# A minibinder for the ribonuclease P protein component

The starting design is an 89-residue helical minibinder with no reliably predicted position on its target, the ribonuclease P protein component from Pseudomonadota. All structures and binding outcomes here are computed predictions, not laboratory measurements.

Target sequence: MPSAFPPAARLHRPSEYVSALKGRRVTRGAMFVVTQPREAPSGPARLGLVVPKRQAPLAVTRNAIKRVVREAFRLRRAELPPGDLVFRLVARPEPSSLTALKRRARAEADALLRRIAP

Starting design: MSLEELIVKELYENKDIFKEFFGFDVNDEKDFKLLMKLISQLKENGDISEANHAYIMKEKQMDEDQWFIFKALLEYILKDAEKELKEQQ

Every mutation is made in the binder. Each trial modifies the running best, initially the starting design, and is compared with it. Only improvements are carried forward.

## Helices 1 and 4 against the target

Trial 1 is Glu10Gln + Phe21Thr + Phe68Lys, the first two in helix 1 and the third in helix 4. None of the original residues has dependable contacts. True or false: the variant and the start bind about equally?

Result: False. Predicted binding is far better, and this becomes the running best. Gln10 hydrogen-bonds to target Lys22, Lys68 rests on target Pro14, and Thr21 meets target Val50 while hydrogen-bonding to target Arg88. The credit cannot be divided among the three.

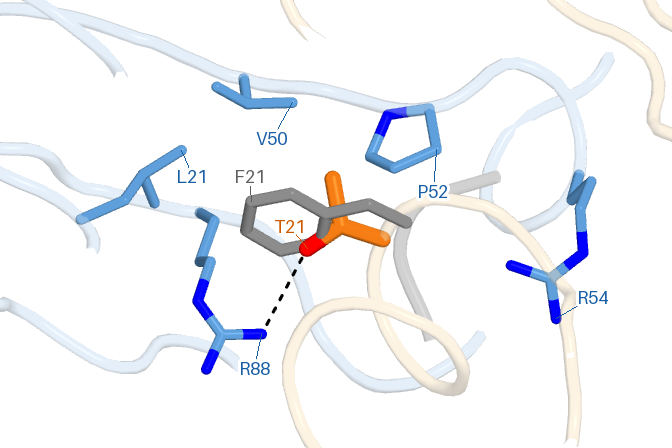
Phe21Thr, with the old side chain gray, the new one orange, and target Leu21, Val50, Pro52, Arg54 and Arg88 blue. These views use one predicted model apiece and draw its polar contacts as dashes; the text counts only contacts that most of the models share.

Trial 2, Ile17Gln, changes a helix 1 residue lying against target Leu21. How does binding compare with the running best?

Result: It is predicted to be much weaker. Gln17 still touches target Leu21 and hydrogen-bonds to its backbone, but binder Glu20 loses a backbone hydrogen bond to target Gln55. An amide is probably a poor substitute for a hydrocarbon beside leucine.

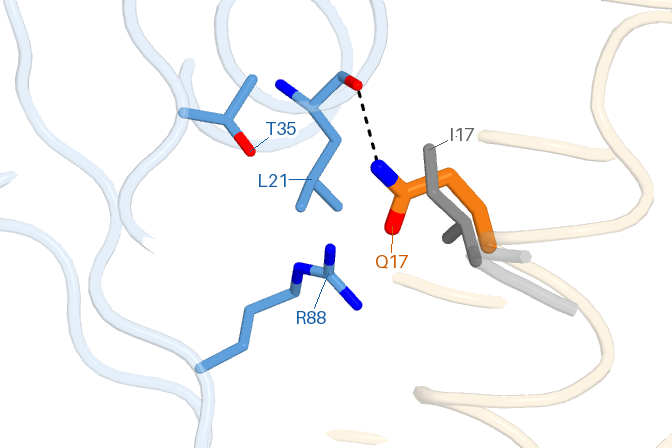
Ile17Gln with target Leu21, Thr35 and Arg88.

Trial 3 is Thr21Gln + Phe22Glu + Met62Gln. Thr21 contacts target Val50 and Arg88, its neighbour Phe22 grazes target Arg54, and loop residue Met62 brushes target Lys53. What happens to recognition?

Result: Predicted recognition suffers greatly, and the binder no longer has a dependable pose. Losing the threonine's contacts may contribute, but no mutation is isolated.

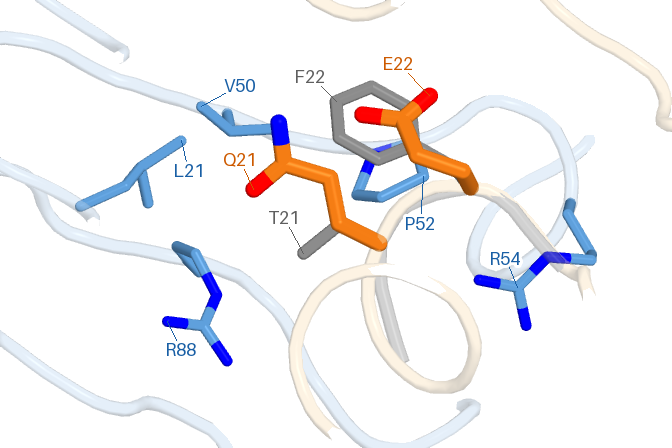
Thr21Gln + Phe22Glu with target Val50, Pro52, Arg54 and Arg88.

## Helix 4 and the target's nonpolar surface

Trial 4, Ile69Glu, replaces a helix 4 residue seated on target Pro14 and Tyr17. Is this a worry for binding, or not?

Result: It is, as predicted binding worsens sharply. The binder sits differently, with Glu69 touching target Phe5 and Tyr17 and forming a salt bridge with target Arg24. The original nonpolar site probably accommodates a charge poorly.

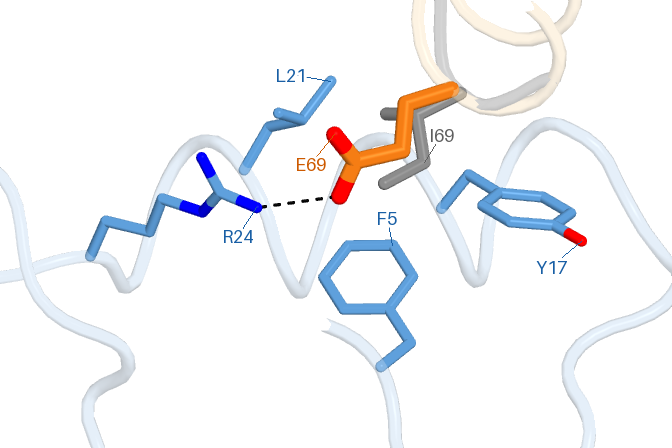
Ile69Glu with target Phe5, Tyr17, Leu21 and Arg24, the old binder overlaid on the new pose.

Trial 5, Gln66Met, alters a helix 4 residue resting on target Pro52. True or false: binding stays about equal?

Result: False. Predicted binding improves, and Met66 joins the running best. It reaches target Val50 as well as Pro52, while binder Thr21 gains packing against target Arg88. A flexible nonpolar chain plausibly suits valine and proline better than an amide does.

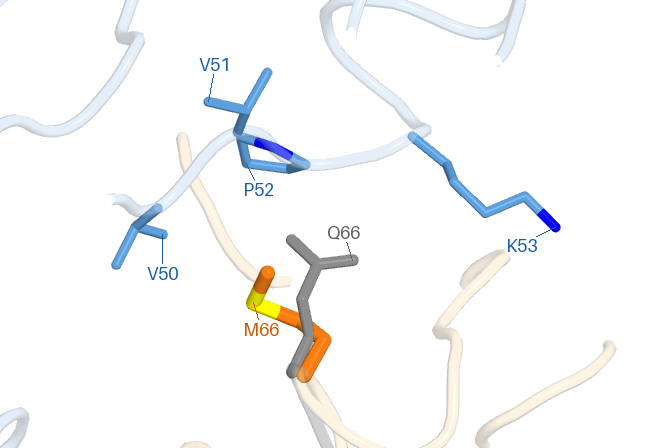
Gln66Met with target Val50, Val51, Pro52 and Lys53.

Trial 6, Ile69Met, returns to the isoleucine on target Pro14 and Tyr17. How does this variant compare?

Result: It is expected to bind far more weakly. Met69 keeps target Tyr17 but trades target Pro14 for Val50. Being nonpolar seems insufficient here, and isoleucine's branched shape may matter.

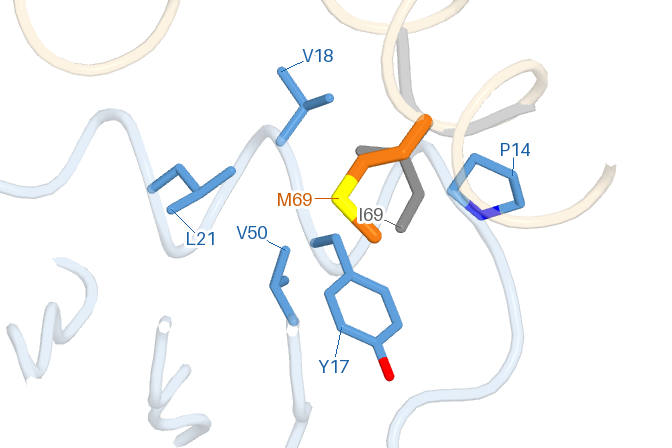
Ile69Met with target Pro14, Tyr17 and Val50.

Trial 7 is Ile69Met + Ala72Ser + Tyr76Trp, all in helix 4. Ile69 touches target Pro14 and Tyr17, Ala72 target Pro14, and Tyr76 target Val18 and Lys22. What is the effect on recognition?

Result: Modelled recognition falls steeply. Ser72 and Trp76 retain their predecessors' partners, while Met69 again leaves target Pro14 for Val50. Ile69Met alone was very costly, so the other two cannot be judged.

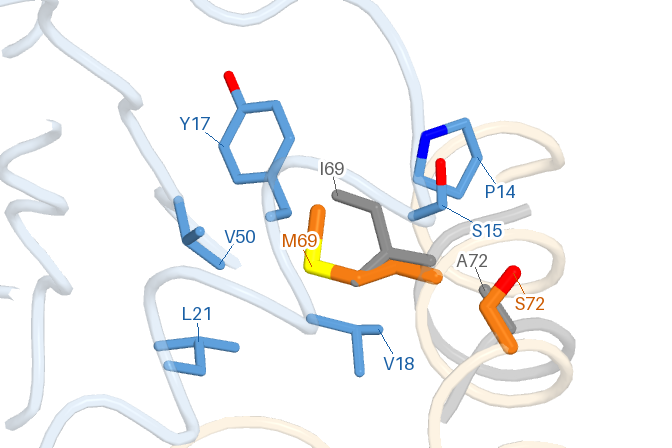
Ile69Met + Ala72Ser with target Pro14, Tyr17, Val18 and Val50.

## Across the target's strands and helix

Trial 8 is Thr21Asn. In the running best, Thr21 lies against target Pro52 and Arg88 and hydrogen-bonds to the latter. Is there any cause for concern?

Result: Yes, binding is predicted to be far worse. Asn21 only skims target Val50, Pro52 and Arg88, and binder Gln10, Ile17 and Glu20 lose contacts too. Threonine's fit may help seat the whole of helix 1.

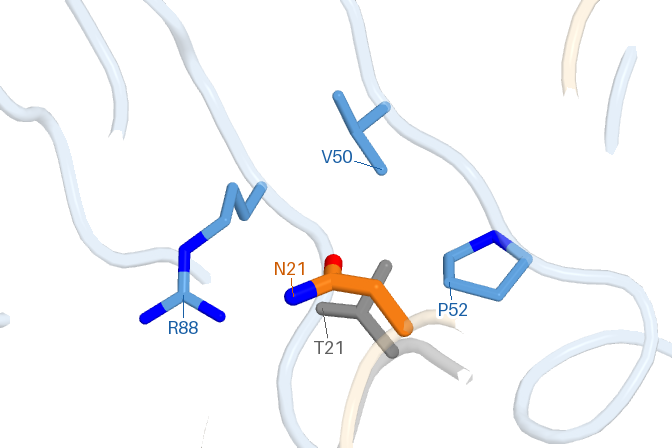
Thr21Asn with target Val50, Pro52 and Arg88.

Trial 9, Met66Phe, changes the residue covering target Val50 and Pro52. True or false: the variant matches the running best?

Result: False. Computed binding is far worse. Phe66 has the same partners, though binder Thr21 stops packing against target Arg88. The contacts do not explain so large a drop, but a rigid ring may fit less well than methionine.

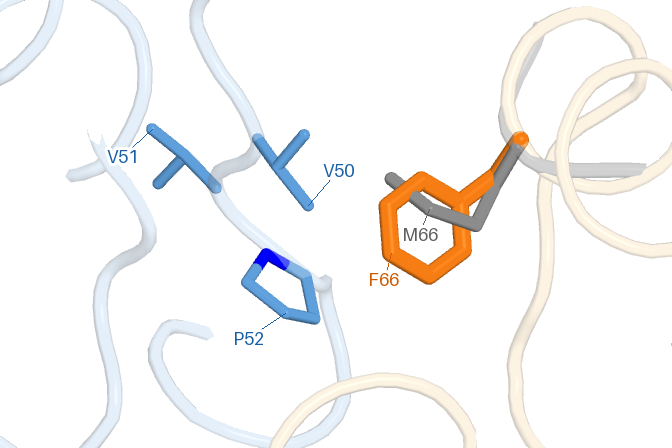
Met66Phe with target Val50, Val51 and Pro52.

Trial 10, Ile69Val, shortens the side chain on target Pro14 and Tyr17. How does binding compare?

Result: It is predicted to be weaker, though the drop is smaller than with methionine. Val69 keeps both partners. It shares isoleucine's branching but, one carbon shorter, probably fills the site less completely.

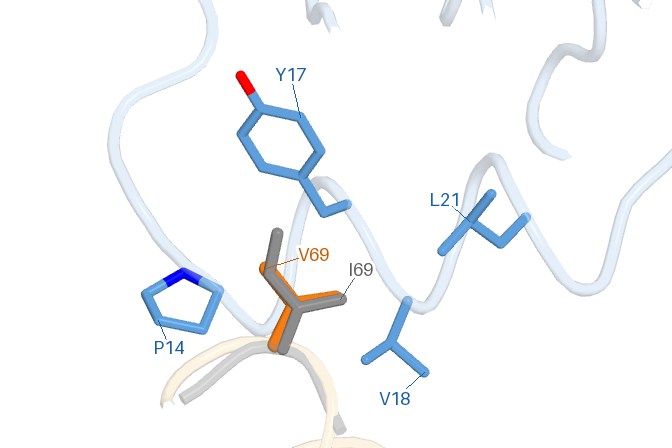
Ile69Val with target Pro14, Tyr17, Val18 and Leu21.

## Around the target's lysines and arginines

Trial 11, Gln61Ser, changes a loop residue in faint contact with target Lys53 and Arg54. How does recognition respond?

Result: Predicted recognition is essentially unchanged, so Gln61 stays. Ser61 just brushes target Lys53, suggesting that neither side chain contributes much.

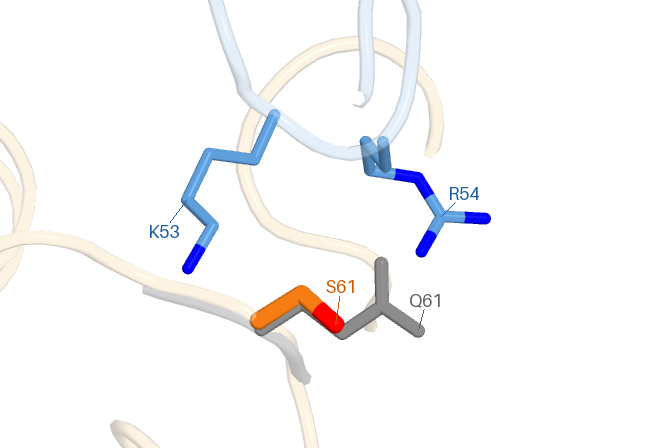
Gln61Ser with target Lys53 and Arg54.

Trial 12, Asp16Lys, reverses the charge of a helix 1 residue that grazes target Arg88. Should that concern a designer, or not?

Result: It should, since predicted binding worsens. Lys16 lies near target Arg28, and repulsion between the positive charges is the likely cause.

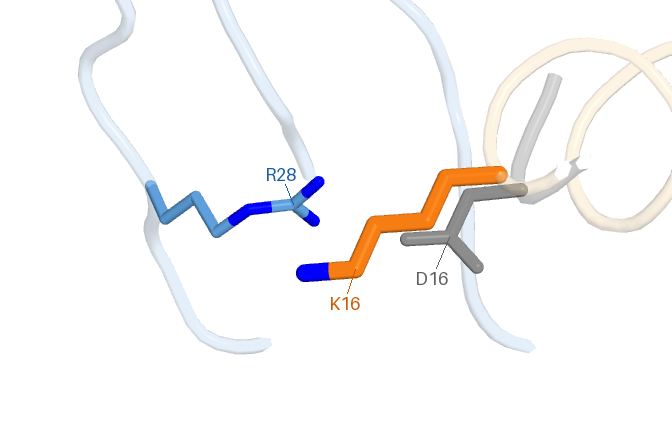
Asp16Lys with target Arg28.

Trial 13 is Gln10Asp + Phe22Trp + Ala72Met. Gln10 hydrogen-bonds to target Lys22, Phe22 skims target Arg54, and Ala72 sits on target Pro14. True or false: binding is about the same?

Result: False. Modelled binding is much worse. Binder Asp10 and Asp80 form salt bridges with target Lys22, which loses its packing against binder Tyr76. Trp22 remains marginal, and Met72 spreads over target Pro14, Ser15 and Val18. Crowding at position 72 is possible, but no single cause is established.

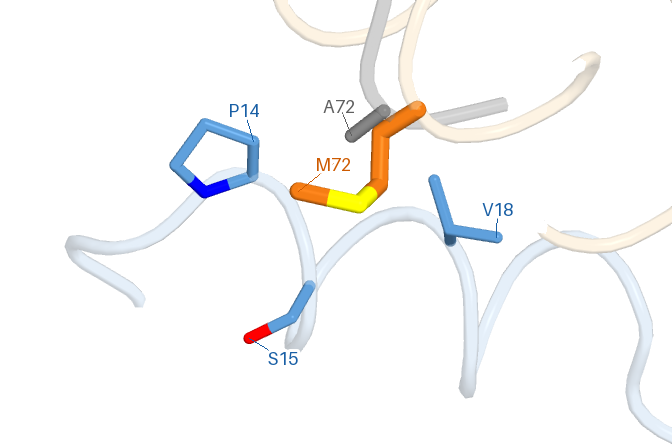
Ala72Met with target Pro14, Ser15 and Val18.

Trial 14 is Thr21Asn + Ala51Glu + Tyr76Ser. Thr21 engages target Pro52 and Arg88, Ala51 in helix 3 has no lasting target contact, and Tyr76 lies on target Val18 and Lys22. What becomes of recognition?

Result: It is predicted to suffer badly. Asn21 contacts and hydrogen-bonds to target Arg88 but lacks packing against Pro52. Glu51 finds no steady partner, and Ser76 hydrogen-bonds to target Lys22. Thr21Asn, damaging alone, could account for the loss.

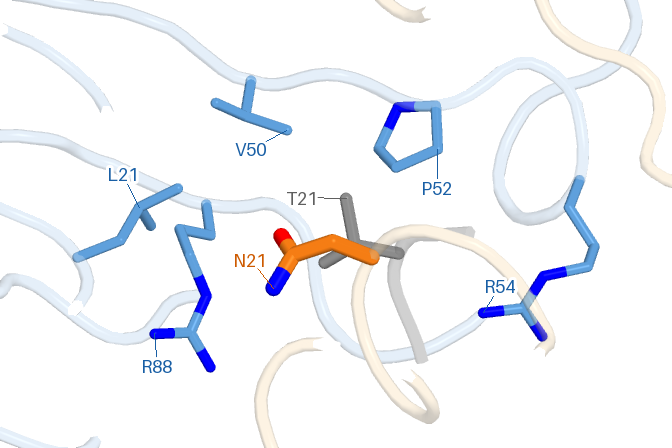
Thr21Asn with target Leu21, Val50, Pro52, Arg54 and Arg88.

Trial 15, Thr21Ser, keeps the hydroxyl and removes the methyl group of the residue on target Pro52 and Arg88. How does it compare with the running best?

Result: Expected binding is much weaker. Ser21 retains the hydrogen bond to target Arg88 but loses the packing, suggesting that the hydroxyl is not enough without the methyl.

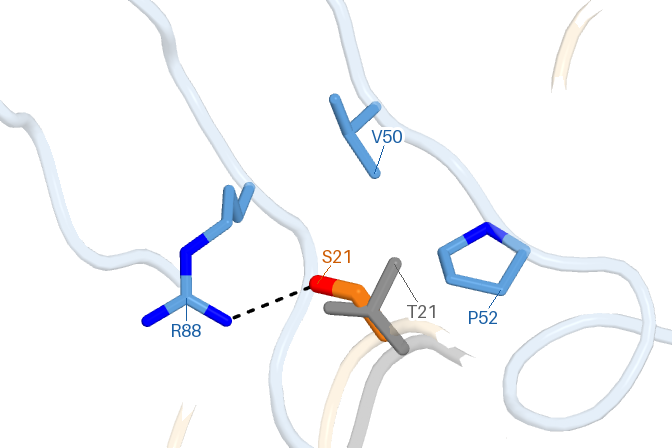
Thr21Ser with target Val50, Pro52 and Arg88.

## Helix 4 along the target's helix

Trial 16, Ile69Arg, replaces the residue on target Pro14 and Tyr17 with a positive one. Is any worry warranted?

Result: Yes, predicted binding is far worse, and no reliable pose emerges. As with glutamate, a charged side chain appears ill suited to this nonpolar site.

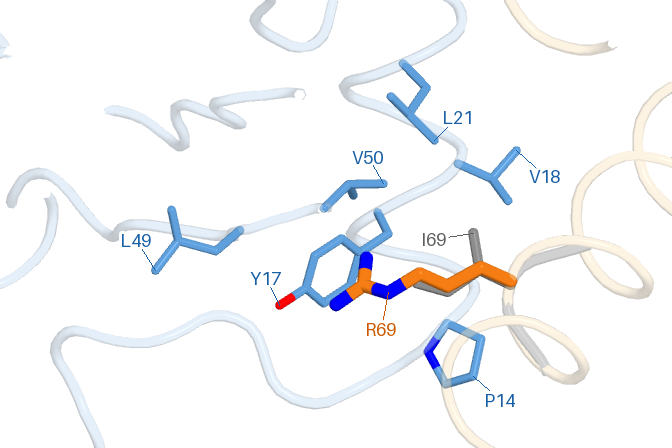
Ile69Arg overlaid on the earlier design's pose, with target Pro14, Tyr17, Val18 and Leu21.

Trial 17, Leu73Val, shortens a helix 4 residue lying against target Val18 and Lys22. True or false: the two designs bind about equally?

Result: False. The variant is predicted to bind worse. Val73 hardly reaches target Val18 and loses target Lys22, so leucine's length probably matters.

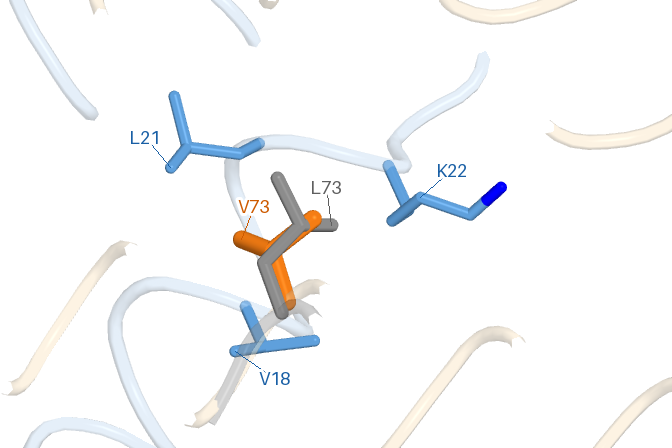
Leu73Val with target Val18, Leu21 and Lys22.

Trial 18, Tyr76Ser, shortens another helix 4 residue on target Val18 and Lys22. How does binding compare?

Result: It is predicted to be tighter, and Ser76 is kept. The serine hydrogen-bonds to target Lys22, which also gains a salt bridge with binder Asp80. Removing the ring may give that lysine access to polar partners. The loss in trial 14 therefore probably came from the accompanying mutations.

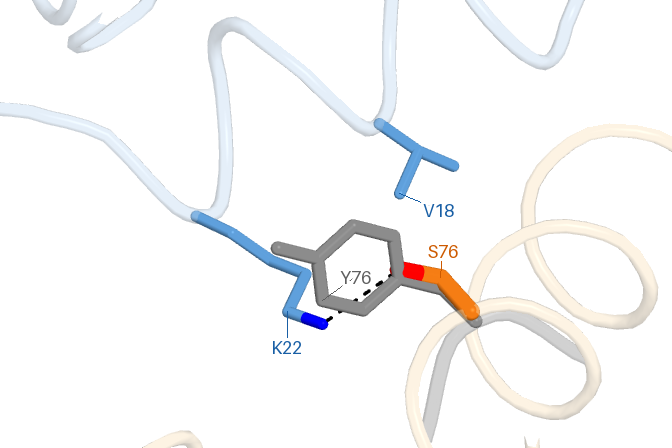
Tyr76Ser with target Val18 and Lys22.

## The whole interface

The overall best carries Glu10Gln + Phe21Thr + Gln66Met + Phe68Lys + Tyr76Ser. Its interface is confidently modelled, and it is predicted to bind far better than the start.

Final design: MSLEELIVKQLYENKDIFKETFGFDVNDEKDFKLLMKLISQLKENGDISEANHAYIMKEKQMDEDMWKIFKALLESILKDAEKELKEQQ

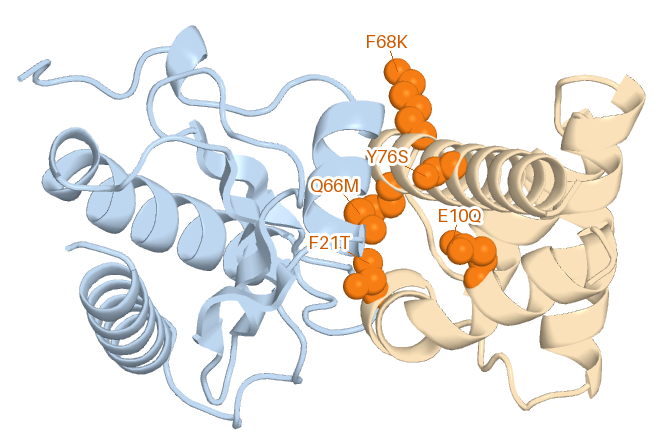
The final complex, with the target pale blue, the binder pale orange, and side chains that differ from the start as orange spheres.

The predictions favor an interface carried by binder helices 1 and 4. On helix 1, they favor nonpolar Ile17 against target Leu21, and Thr21, which combines packing against target Pro52 with a hydrogen bond to target Arg88. Binder Lys19 and Glu20 add backbone hydrogen bonds to target Arg54 and Gln55, respectively, and Glu20 also pairs with target Arg88 and touches target Val90.

On helix 4, they favor flexible, nonpolar Met66 at target Val50, branched Ile69 at target Pro14 and Tyr17, and Leu73 reaching target Val18 and Lys22. Binder Lys68 and Ala72 also rest on target Pro14, while small, polar Ser76 and acidic Asp80 engage target Lys22.

The predictions argue against charge or a different shape at binder position 69, glutamine at 17, phenylalanine at 66, a shorter side chain at 73 and a positive charge at 16. At position 21, they disfavor even such close substitutes for threonine as serine and asparagine.